# Designing an antibody Fv against a bacterial immunity protein 52 domain

The site posed a problem of mixed chemistry: aspartates, arginines and histidines lay among exposed backbone groups and a few aliphatic side chains, mostly on loops. A binder had to cover the nonpolar patches without leaving polar groups buried and unpaired. The target was a bacterial immunity protein 52 domain-containing protein, possibly just one domain of it. Every structure and effect described here was computed, and binding was never measured.

Target: MGPWSAVAKLLSEAVKIWRPLVATVDTQKYVRVFPDRPAVGWMIYLPTILTEHHVPEAHALIGVADEGNQQMGTIVVSVTDGAFSGTDPEHVRSANAIEVRLVDQDLLPRYIDL

Starting Fv: VH: EVQLVESGGGLVQPGGSLRLSCAASEFTIGDSSMSWVRQAPGKGLEWVSVIRRKSRTLYADSVKGRFTISRDNSKNTLYLQMNSLRAEDTGVYYCARQRQLRLDYWGQGTLVTVSS VL: DIQMTQSPSSLSASVGDRVTITCQASQDIGGSVNWYQQKPGKAPKLLIFDASNLQTGVPSRFSASGSGTDFTFTISSLQPEDIATYYCHQRYSYSDTFGQGTRLEIK

This is the structural model for those sequences.
């Protein structure tokens, strides 16, 4: 189990408690693609069941289910080789590719719509 | 409230063409994925096509190569160009807005009849 | 293509009855299923998304469950306004498919 999986587990537990419309785990600022929407960063939770067909760029997709085993949504993980670094060009490229994919499919809400 | 109004349906012979329009109001059509879904008389719903925010398009196998989905953001209007029409294309055509992989608003539909 | 097979094709029930409709996917699709209601002469309306989540404004008598290949849609106490055709809809991949529909009538 790597450090990303421990962070994803913590995010999962928080999501089960607060039931947010979106949640992110960012460790550093970086240049994102769409300024009117939350950044993907290291990890983003969306309240939609997503598969590798929807987000093939994701390094991991983690389903979140409540105590009754009802599916709530998905954590999309941008990198799994260590903590996200906003100065690592491969990390930024991964996060931005996911961002573009999500916006293309109308899966990443605008701030104005939250 | 969101409204979608389809038009352009009618009677056409096999091999003919039609262009359907879907006028949207209360949201910007370029900010959402938009889909066409059809329903043959007395039959169920069949997904036809989707156009995504960046104008990527997907088609059901039954219409691929014959139908083209498009939109004009300046007119806030979605289109379906239907060529080489067949009798099995007969039905009511709905446009629908897709958000978070759900078809959350639908128009009332426009009837296409393909008959000799 | 992922095929969605609904059962039954049609159903008659009395007001107050519990109604159950099933949908079977041709492969494991997790919870990637939505349910739509289409009243006679009207456009479809989304009721349930992602297998079990109630769309805003939908009465609590509607529910659904399932994961994998077997999905269930339930009306706990049928009301006269629930006369409609109900469709399951897979959205697991890029190519969507609907079940063939279940026509529900009131006795």
């Amino acid at each position: 189990m790597g450090p990303w999986s421990a962070v994803a587990k913590l995010l999962s537990e928080a999501v089960k408690i607060w039931r947010p419309l979106v949640a992110t785990v960012d460790t550093q600022k970086y240049v994102r693609v769409f300024p009117d929407r939350p950044a993907v960063g290291w990890m983003i939770y969306l309240p939609t069941i997503l598969t590798e067909h929807h987000v093939p760029e994701a390094h991991a997709l983690i389903g979140v289910a409540d105590e009754g085993n009802q599916q709530m949504g998905t954590i999309v993980v941008s990198v799994t080789d260590g903590a996200f670094s906003g100065t690592d060009p491969e990390h930024v490229r991964s996060a931005n590719a996911i961002e573009v994919r999500l916006v293309d499919q109308d899966l990443l809400p605008r701030y104005i719509d939250l | 409230e969101v409204q979608l109004v389809e038009s352009g349906g009618g009677l056409v012979q096999p091999g003919g063409s039609l262009r359907l329009s879907c006028a949207a109001s209360e949201f910007t059509i370029g900010d959402s994925s938009m889909s066409w879904v059809r329903q043959a008389p007395g039959k169920g719903l069949e997904w036809v096509s989707v156009i995504r925010r960046k104008s990527r398009t997907l088609y059901a196998d039954s219409v691929k190569g014959r139908f083209t989905i498009s939109r004009d953001n300046s007119k806030n209007t979605l289109y379906l160009q239907m060529n080489s029409l067949r009798a099995e294309d007969t039905g009511v055509y709905y446009c629908a807005r897709q958000r978070q992989l759900r078809l959350d608003y639908w128009g009332q539909g426009t009837l296409v009849t393909v008959s000799s | 293509d992922i095929q969605m097979t609904q059962s039954p094709s049609s159903l008659s029930a009395s007001v107050g009855d519990r109604v159950t409709i099933t949908c079977q996917a041709s492969q494991d699709i997790g919870g990637s299923v939505n349910w739509y209601q289409q009243k006679p002469g009207k456009a479809p309306k989304l009721l349930i998304f992602d297998a079990s989540n109630l769309q805003t404004g939908v009465p609590s008598r509607f529910s659904a469950s399932g994961s994998g290949t077997d999905f269930t849609f339930t009306i706990s106490s049928l009301q006269p306004e629930d006369i409609a055709t109900y469709y399951c809809h897979q959205r697991y991949s890029y190519s969507d498919t609907f079940g063939q529909g279940t026509r529900l009538e009131i006795k």

Numbering runs sequentially along each chain. Binder residues are labelled heavy or light, and unlabelled residues belong to the target. Each design was built on the best so far, the incumbent, and compared with it.

## Heavy S32Y, K54L and R99K with light N53R

These four substitutions gave a better predicted binder, which became the incumbent. Light Asn53 had only grazed Gln71, whereas arginine reached the backbone of Pro47 and Met72 with hydrogen bonds. Heavy Leu54 kept the lysine's contacts with Asp104 and added packing against Phe34. Heavy Lys99 gave up the arginine's salt bridge to Asp106, but also its proximity to the like-charged Arg110. Heavy Tyr32, like serine, just brushed Asp106. No substitution could be credited alone.

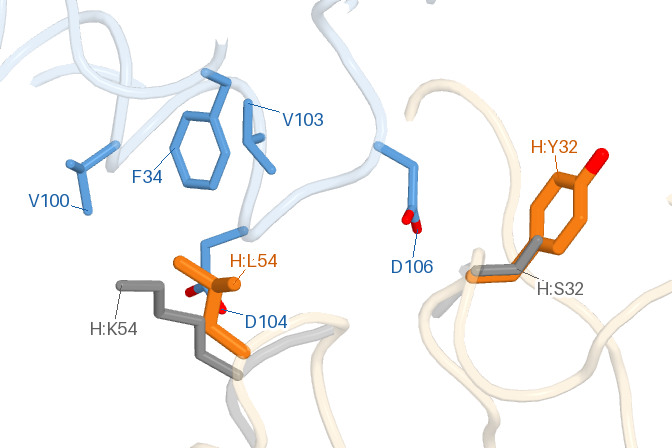
Heavy K54L and S32Y near Phe34, Asp104 and Asp106, with old side chains gray, new ones orange and target residues blue. Dashes in these pictures mark polar contacts in a single prediction; only those that persist from model to model count as bonds in the text.

## Heavy Y32F, S33R and R53Q with light Y94L

The calculation strongly disfavored this set, and it was dropped. No reliable pose emerged, so the new contacts were unknown. Heavy Ser33 had hydrogen-bonded to Asp104 and Asp106, and heavy Arg53 had lain against Val103 and Asp104. Arginine may have been too bulky for the serine's place.

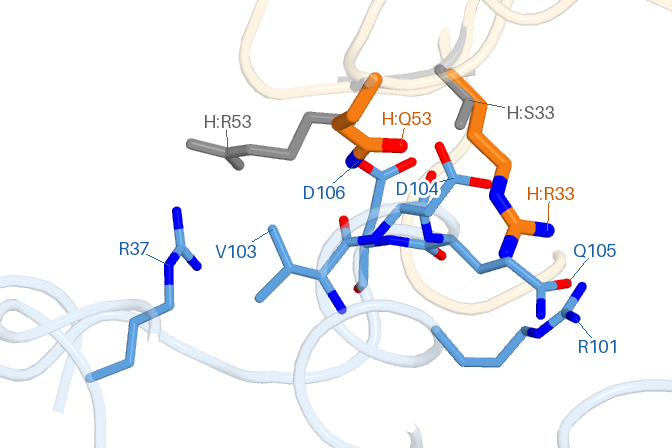
Heavy R53Q and S33R laid onto the earlier pose, near Val103, Asp104 and Asp106.

## Heavy L103F

Predicted affinity was higher with heavy L103F, and it was carried forward. Neither side chain touched the target consistently, so contacts did not explain the gain. The ring may have helped support CDR-H3.

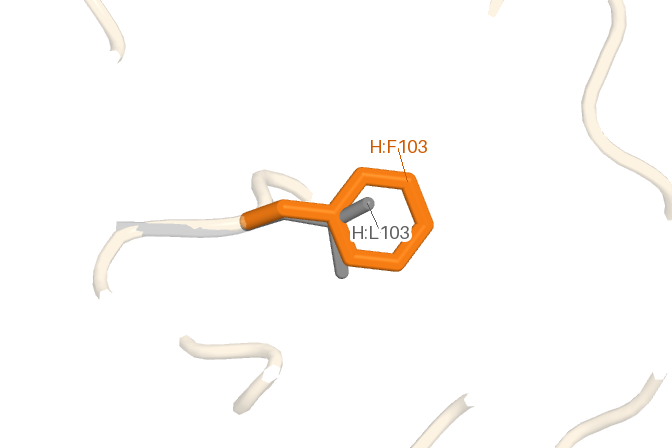
Heavy L103F, with no target residue close enough to draw.

## Light G30E

Light G30E was predicted to be advantageous and joined the incumbent. Glycine had made no steady contact, while glutamate skimmed Ile49, Thr51 and Gln71. Light Tyr92 lost a backbone hydrogen bond to His54. Such marginal new contacts offered little explanation.

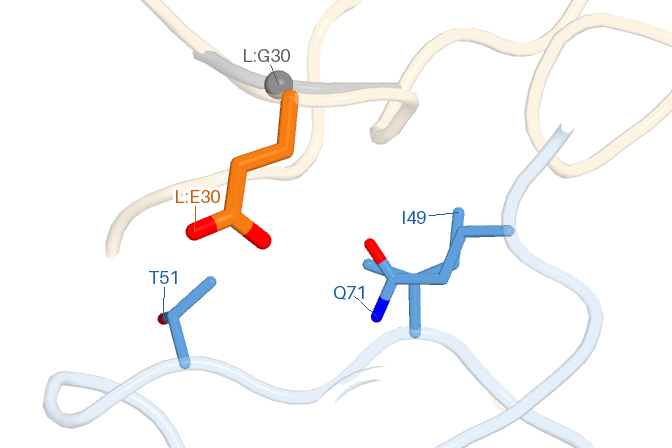
Light G30E beside Ile49, Thr51 and Gln71.

## Heavy S55G and Q100T with light Y94D

The calculation favored this trio, making it the new incumbent. Heavy Thr100 packed against Thr48, which glutamine had only brushed; a compact, branched side chain may have fitted there more snugly. Heavy Gly55 and light Asp94 stayed peripheral, and heavy Arg52 no longer sat near the like-charged Arg101. The contributions could not be separated.

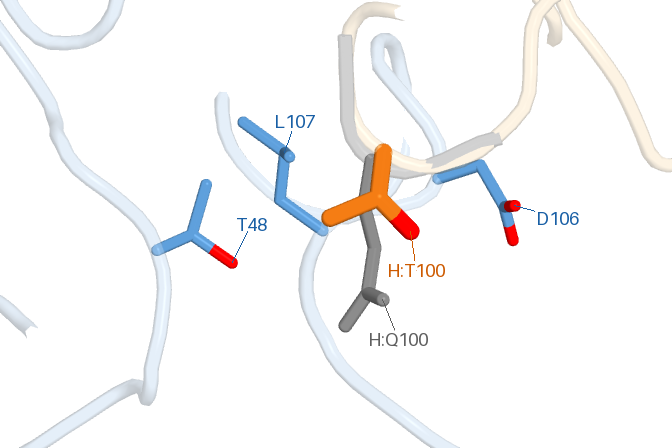
Heavy Q100T with Thr48, Asp106 and Leu107.

## Heavy D31E with light E30R, A51G and Y92A

This design was a much poorer predicted binder and was discarded. Heavy Glu31 gained a salt bridge to Arg110, but light Ala92 lost the tyrosine's hold on Thr51 and most of its contact with His53. Light Arg30 remained marginal and light Gly51 out of contact. The pose shifted, loosening heavy Arg53 from Asp104 and heavy Tyr32 from Asp106.

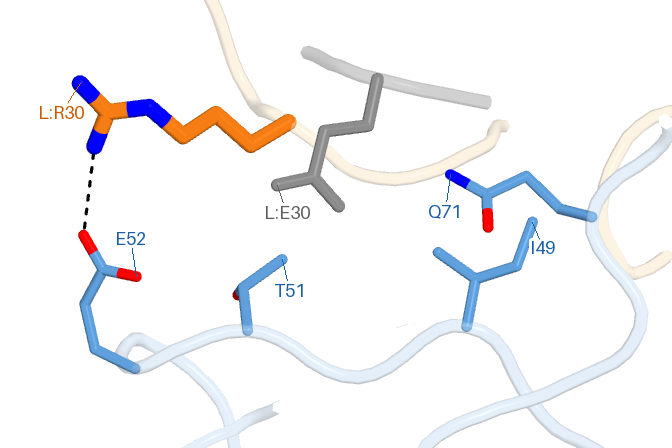
Light E30R near Ile49, Thr51, Glu52 and Gln71.

## Heavy Y32K, R52Y and L101T

Together these were expected to reduce affinity sharply, so the incumbent stood. Heavy Lys32 formed a salt bridge with Asp106, and heavy Tyr52 covered Gln105 as well as Asp104. However, heavy Thr101 reached only His54, where leucine had also packed against Leu107, and light Arg91 let go of Ile49. Lost nonpolar packing plausibly outweighed the new charge pair.

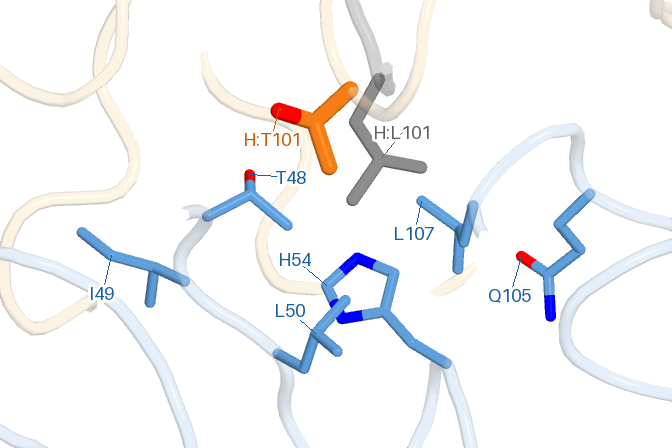
Heavy L101T among Ile49, Leu50, His54 and Leu107.

## Light E30G

Reverting light position 30 to glycine was predicted to be tolerated, and the incumbent stayed. The faint contacts with Ile49, Thr51 and Gln71 vanished, heavy Thr100 left Thr48, and light Tyr92 gained a hydrogen bond to Glu52. The glutamate's earlier benefit apparently depended on its background.

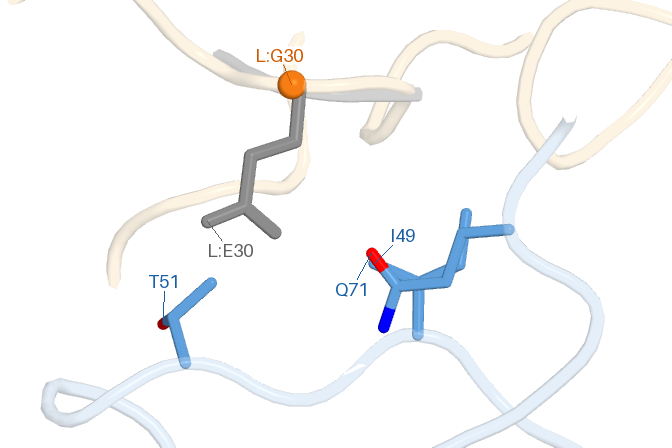
Light E30G beside Ile49, Thr51 and Gln71.

## Light R53Y

Light R53Y left predicted affinity essentially unchanged and was not adopted. Arginine had hydrogen-bonded to the Pro47 and Met72 backbone and packed against Met72. Tyrosine instead rested on Gln70 and bonded to the Gln71 backbone. Either long, hydrogen-bonding side chain seemed to suit this edge.

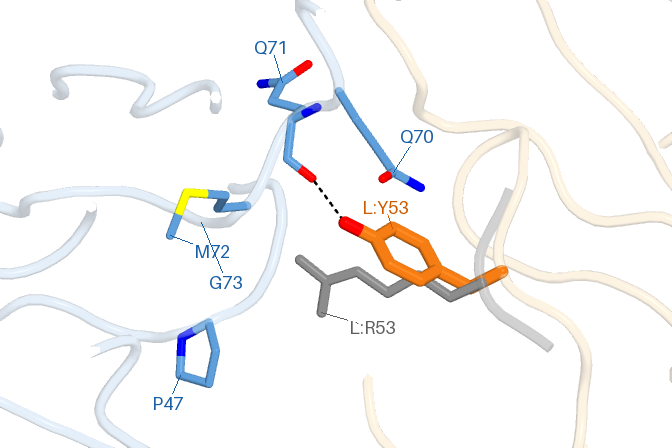
Light R53Y with Pro47, Gln70, Gln71 and Met72.

## Heavy R52L and T100G with light S32V and Y92F

Predicted affinity was far lower for this combination, which was set aside. Heavy Leu52 still packed against Asp104 but offered it no polar partner. Heavy Gly100 traded Thr48 packing for a backbone hydrogen bond to Asp106. Light Val32 gained packing on His54, and light Phe92 kept the ring contacts while its backbone bond moved from Thr51 to His54. Light Asp50 lost its packing on Ile49 and light Arg91 its hydrogen bond there, perhaps the costlier changes.

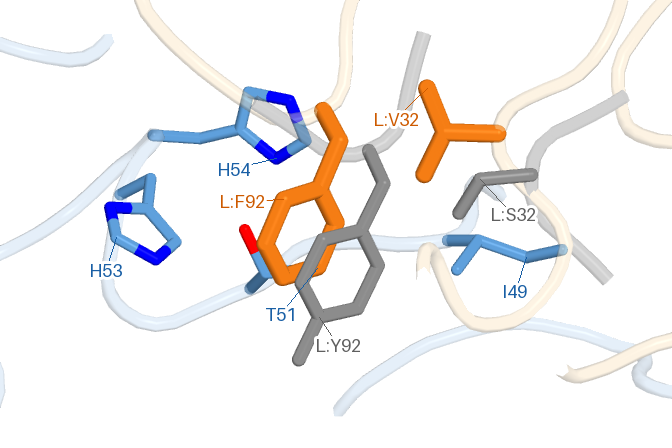
Light Y92F and S32V near Ile49, Thr51, His53 and His54.

## Light R91K, Y92Q and S93V

These CDR-L3 substitutions were predicted to be very damaging and were not kept. Light Lys91 lost both arginine contacts with Ile49, and light Gln92 lost Thr51. Light Val93 gained a backbone hydrogen bond to His53 and packing against His54 and Arg101, but heavy Arg53 came away from Asp104. The new contacts apparently could not replace the old.

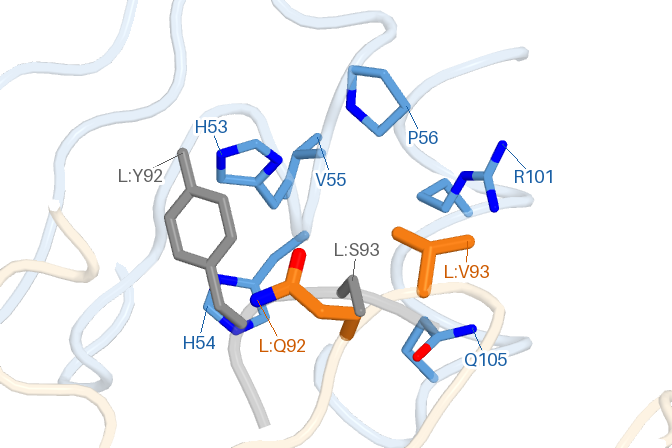
Light S93V and Y92Q near His53, His54 and Arg101, with the old binder laid onto the new pose.

## Heavy R56K with light S32V and D50P

This design was heavily disfavored by the calculation, leaving the incumbent in place. Its pose was too uncertain to interpret. Heavy Arg56 had formed a salt bridge with Asp104, light Asp50 had packed against Ile49, and light Ser32 had grazed Ile49 and Thr51. Proline might have distorted CDR-L2, but that was not tested alone.

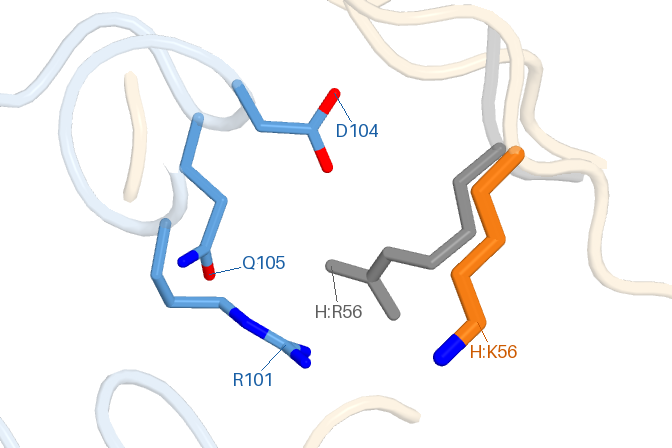
Heavy R56K laid onto the earlier pose, near Arg101, Asp104 and Gln105.

## Heavy Y32H

Heavy Y32H was neutral in the calculation, so tyrosine remained. Histidine hydrogen-bonded to Asp106, against which the tyrosine had packed. The two interactions appeared to be of similar value.

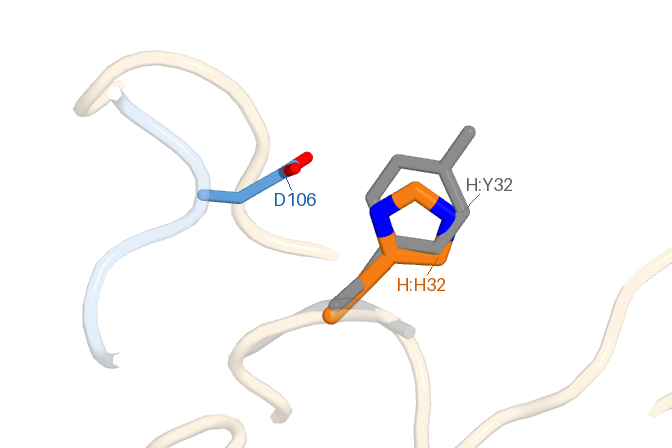
Heavy Y32H beside Asp106.

## Heavy Y32L, S33T and R52Y with light R91P

The result was a poorer predicted binder, and it was not retained. Heavy Leu32 and Thr33 preserved their predecessors' contacts, and heavy Tyr52 added Gln105. Light Pro91 kept the backbone hydrogen bond to His54 but lost Ile49, while light Arg53 lost its bond to Pro47. A weaker grip on this target loop was a plausible cause.

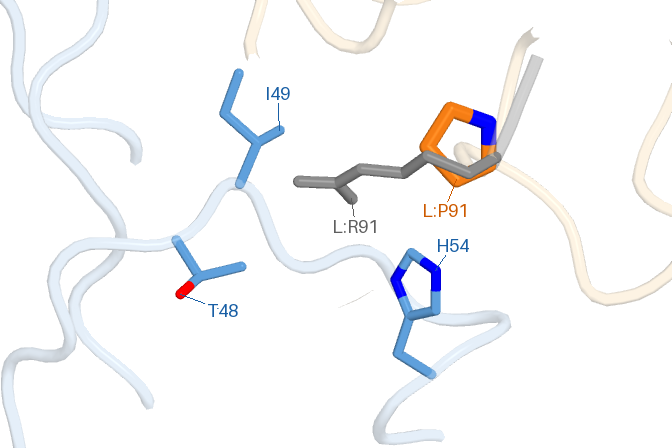
Light R91P near Thr48, Ile49 and His54.

## Heavy K99R with light E30G, S32A and R53N

Predicted affinity held about level with these four, and the incumbent was unchanged. Heavy Arg99 and light Ala32 touched the target only faintly, like the residues they replaced, and light Gly30 made no steady contact. Light Asn53 surrendered all of the arginine's contacts, suggesting that they were dispensable in this background.

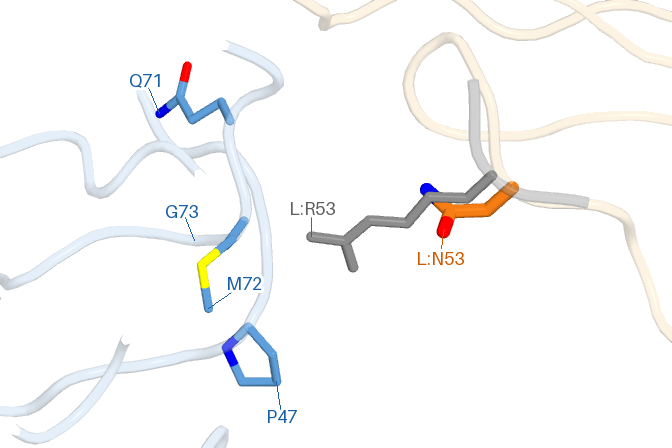
Light R53N near Pro47, Gln71 and Met72.

## Heavy L101S

On its own, heavy L101S was expected to reduce affinity greatly, and leucine was kept. Serine scarcely reached His54 and Leu107, against which leucine had packed. New hydrogen bonds from light Asp50 and Arg91 to Thr48 did not compensate. As with threonine earlier, a small polar side chain probably left this nonpolar patch underfilled.

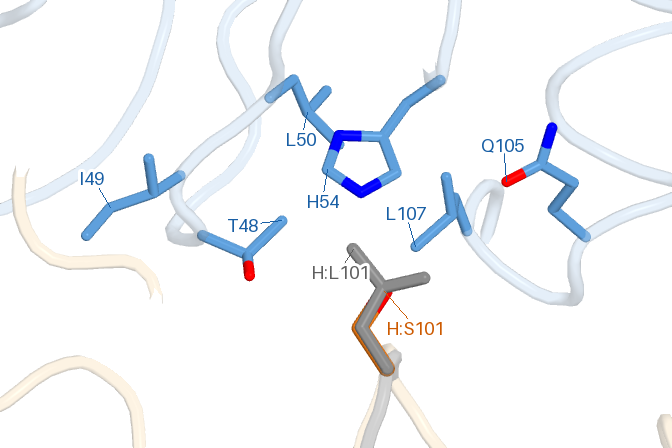
Heavy L101S among Ile49, Leu50, His54 and Leu107.

## Heavy D31Q and G55V with light R53D

The calculation judged this set highly damaging, and it was discarded. Heavy Gln31 merely brushed Asp106 and Arg110, while heavy Val55 and light Asp53 had no steady contacts. Losing the light Arg53 contacts had been tolerated before, so contacts explained little. Aspartate may have been repelled by backbone carbonyls, or valine may have strained the CDR-H2 turn.

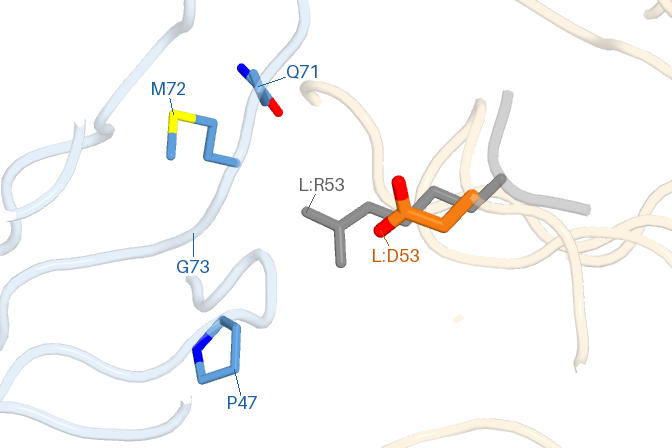
Light R53D near Pro47, Gln71 and Met72.

## The best design

The fifth design finished as the incumbent, a far better predicted binder than the start, with a confidently modelled interface. It carried heavy S32Y, K54L, S55G, R99K, Q100T and L103F, and light G30E, N53R and Y94D.

Final Fv: VH: EVQLVESGGGLVQPGGSLRLSCAASEFTIGDYSMSWVRQAPGKGLEWVSVIRRLGRTLYADSVKGRFTISRDNSKNTLYLQMNSLRAEDTGVYYCARQKTLRFDYWGQGTLVTVSS VL: DIQMTQSPSSLSASVGDRVTITCQASQDIEGSVNWYQQKPGKAPKLLIFDASRLQTGVPSRFSASGSGTDFTFTISSLQPEDIATYYCHQRYSDSDTFGQGTRLEIK

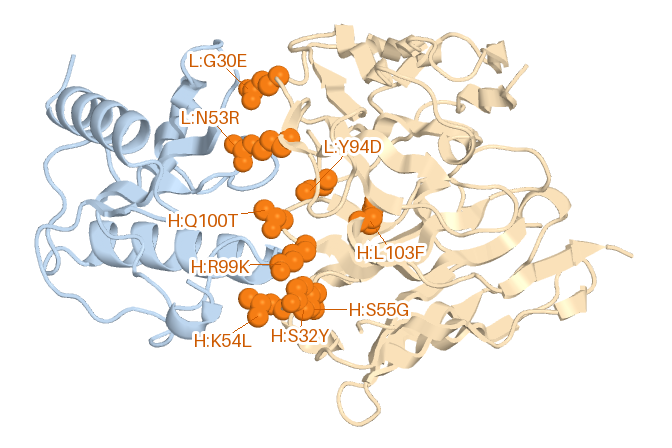
The final complex, with the target pale blue, the binder pale orange and side chains that differ from the start as orange spheres.

## What this target wants

The predictions most clearly favored a sizeable nonpolar side chain at heavy 101, with leucine covering His54 and Leu107. Beside it, they favored light Asp50 and Arg91 against Ile49, and light Tyr92 against Thr51 and His53. On the acidic side, they favored heavy Arg52, Arg53 and Arg56 around Asp104, with a small serine at heavy 33. Evidence for these supporting positions came only from combined substitutions. Phenylalanine at heavy 103 helped without touching the target.

The edges were more permissive: heavy 32 accepted tyrosine or histidine, light 53 arginine or tyrosine, and light 30 glutamate or glycine. The predictions argued against small polar residues at heavy 101, and against trading established packing on Ile49, Thr51 or Leu107 for an extra salt bridge or hydrogen bond.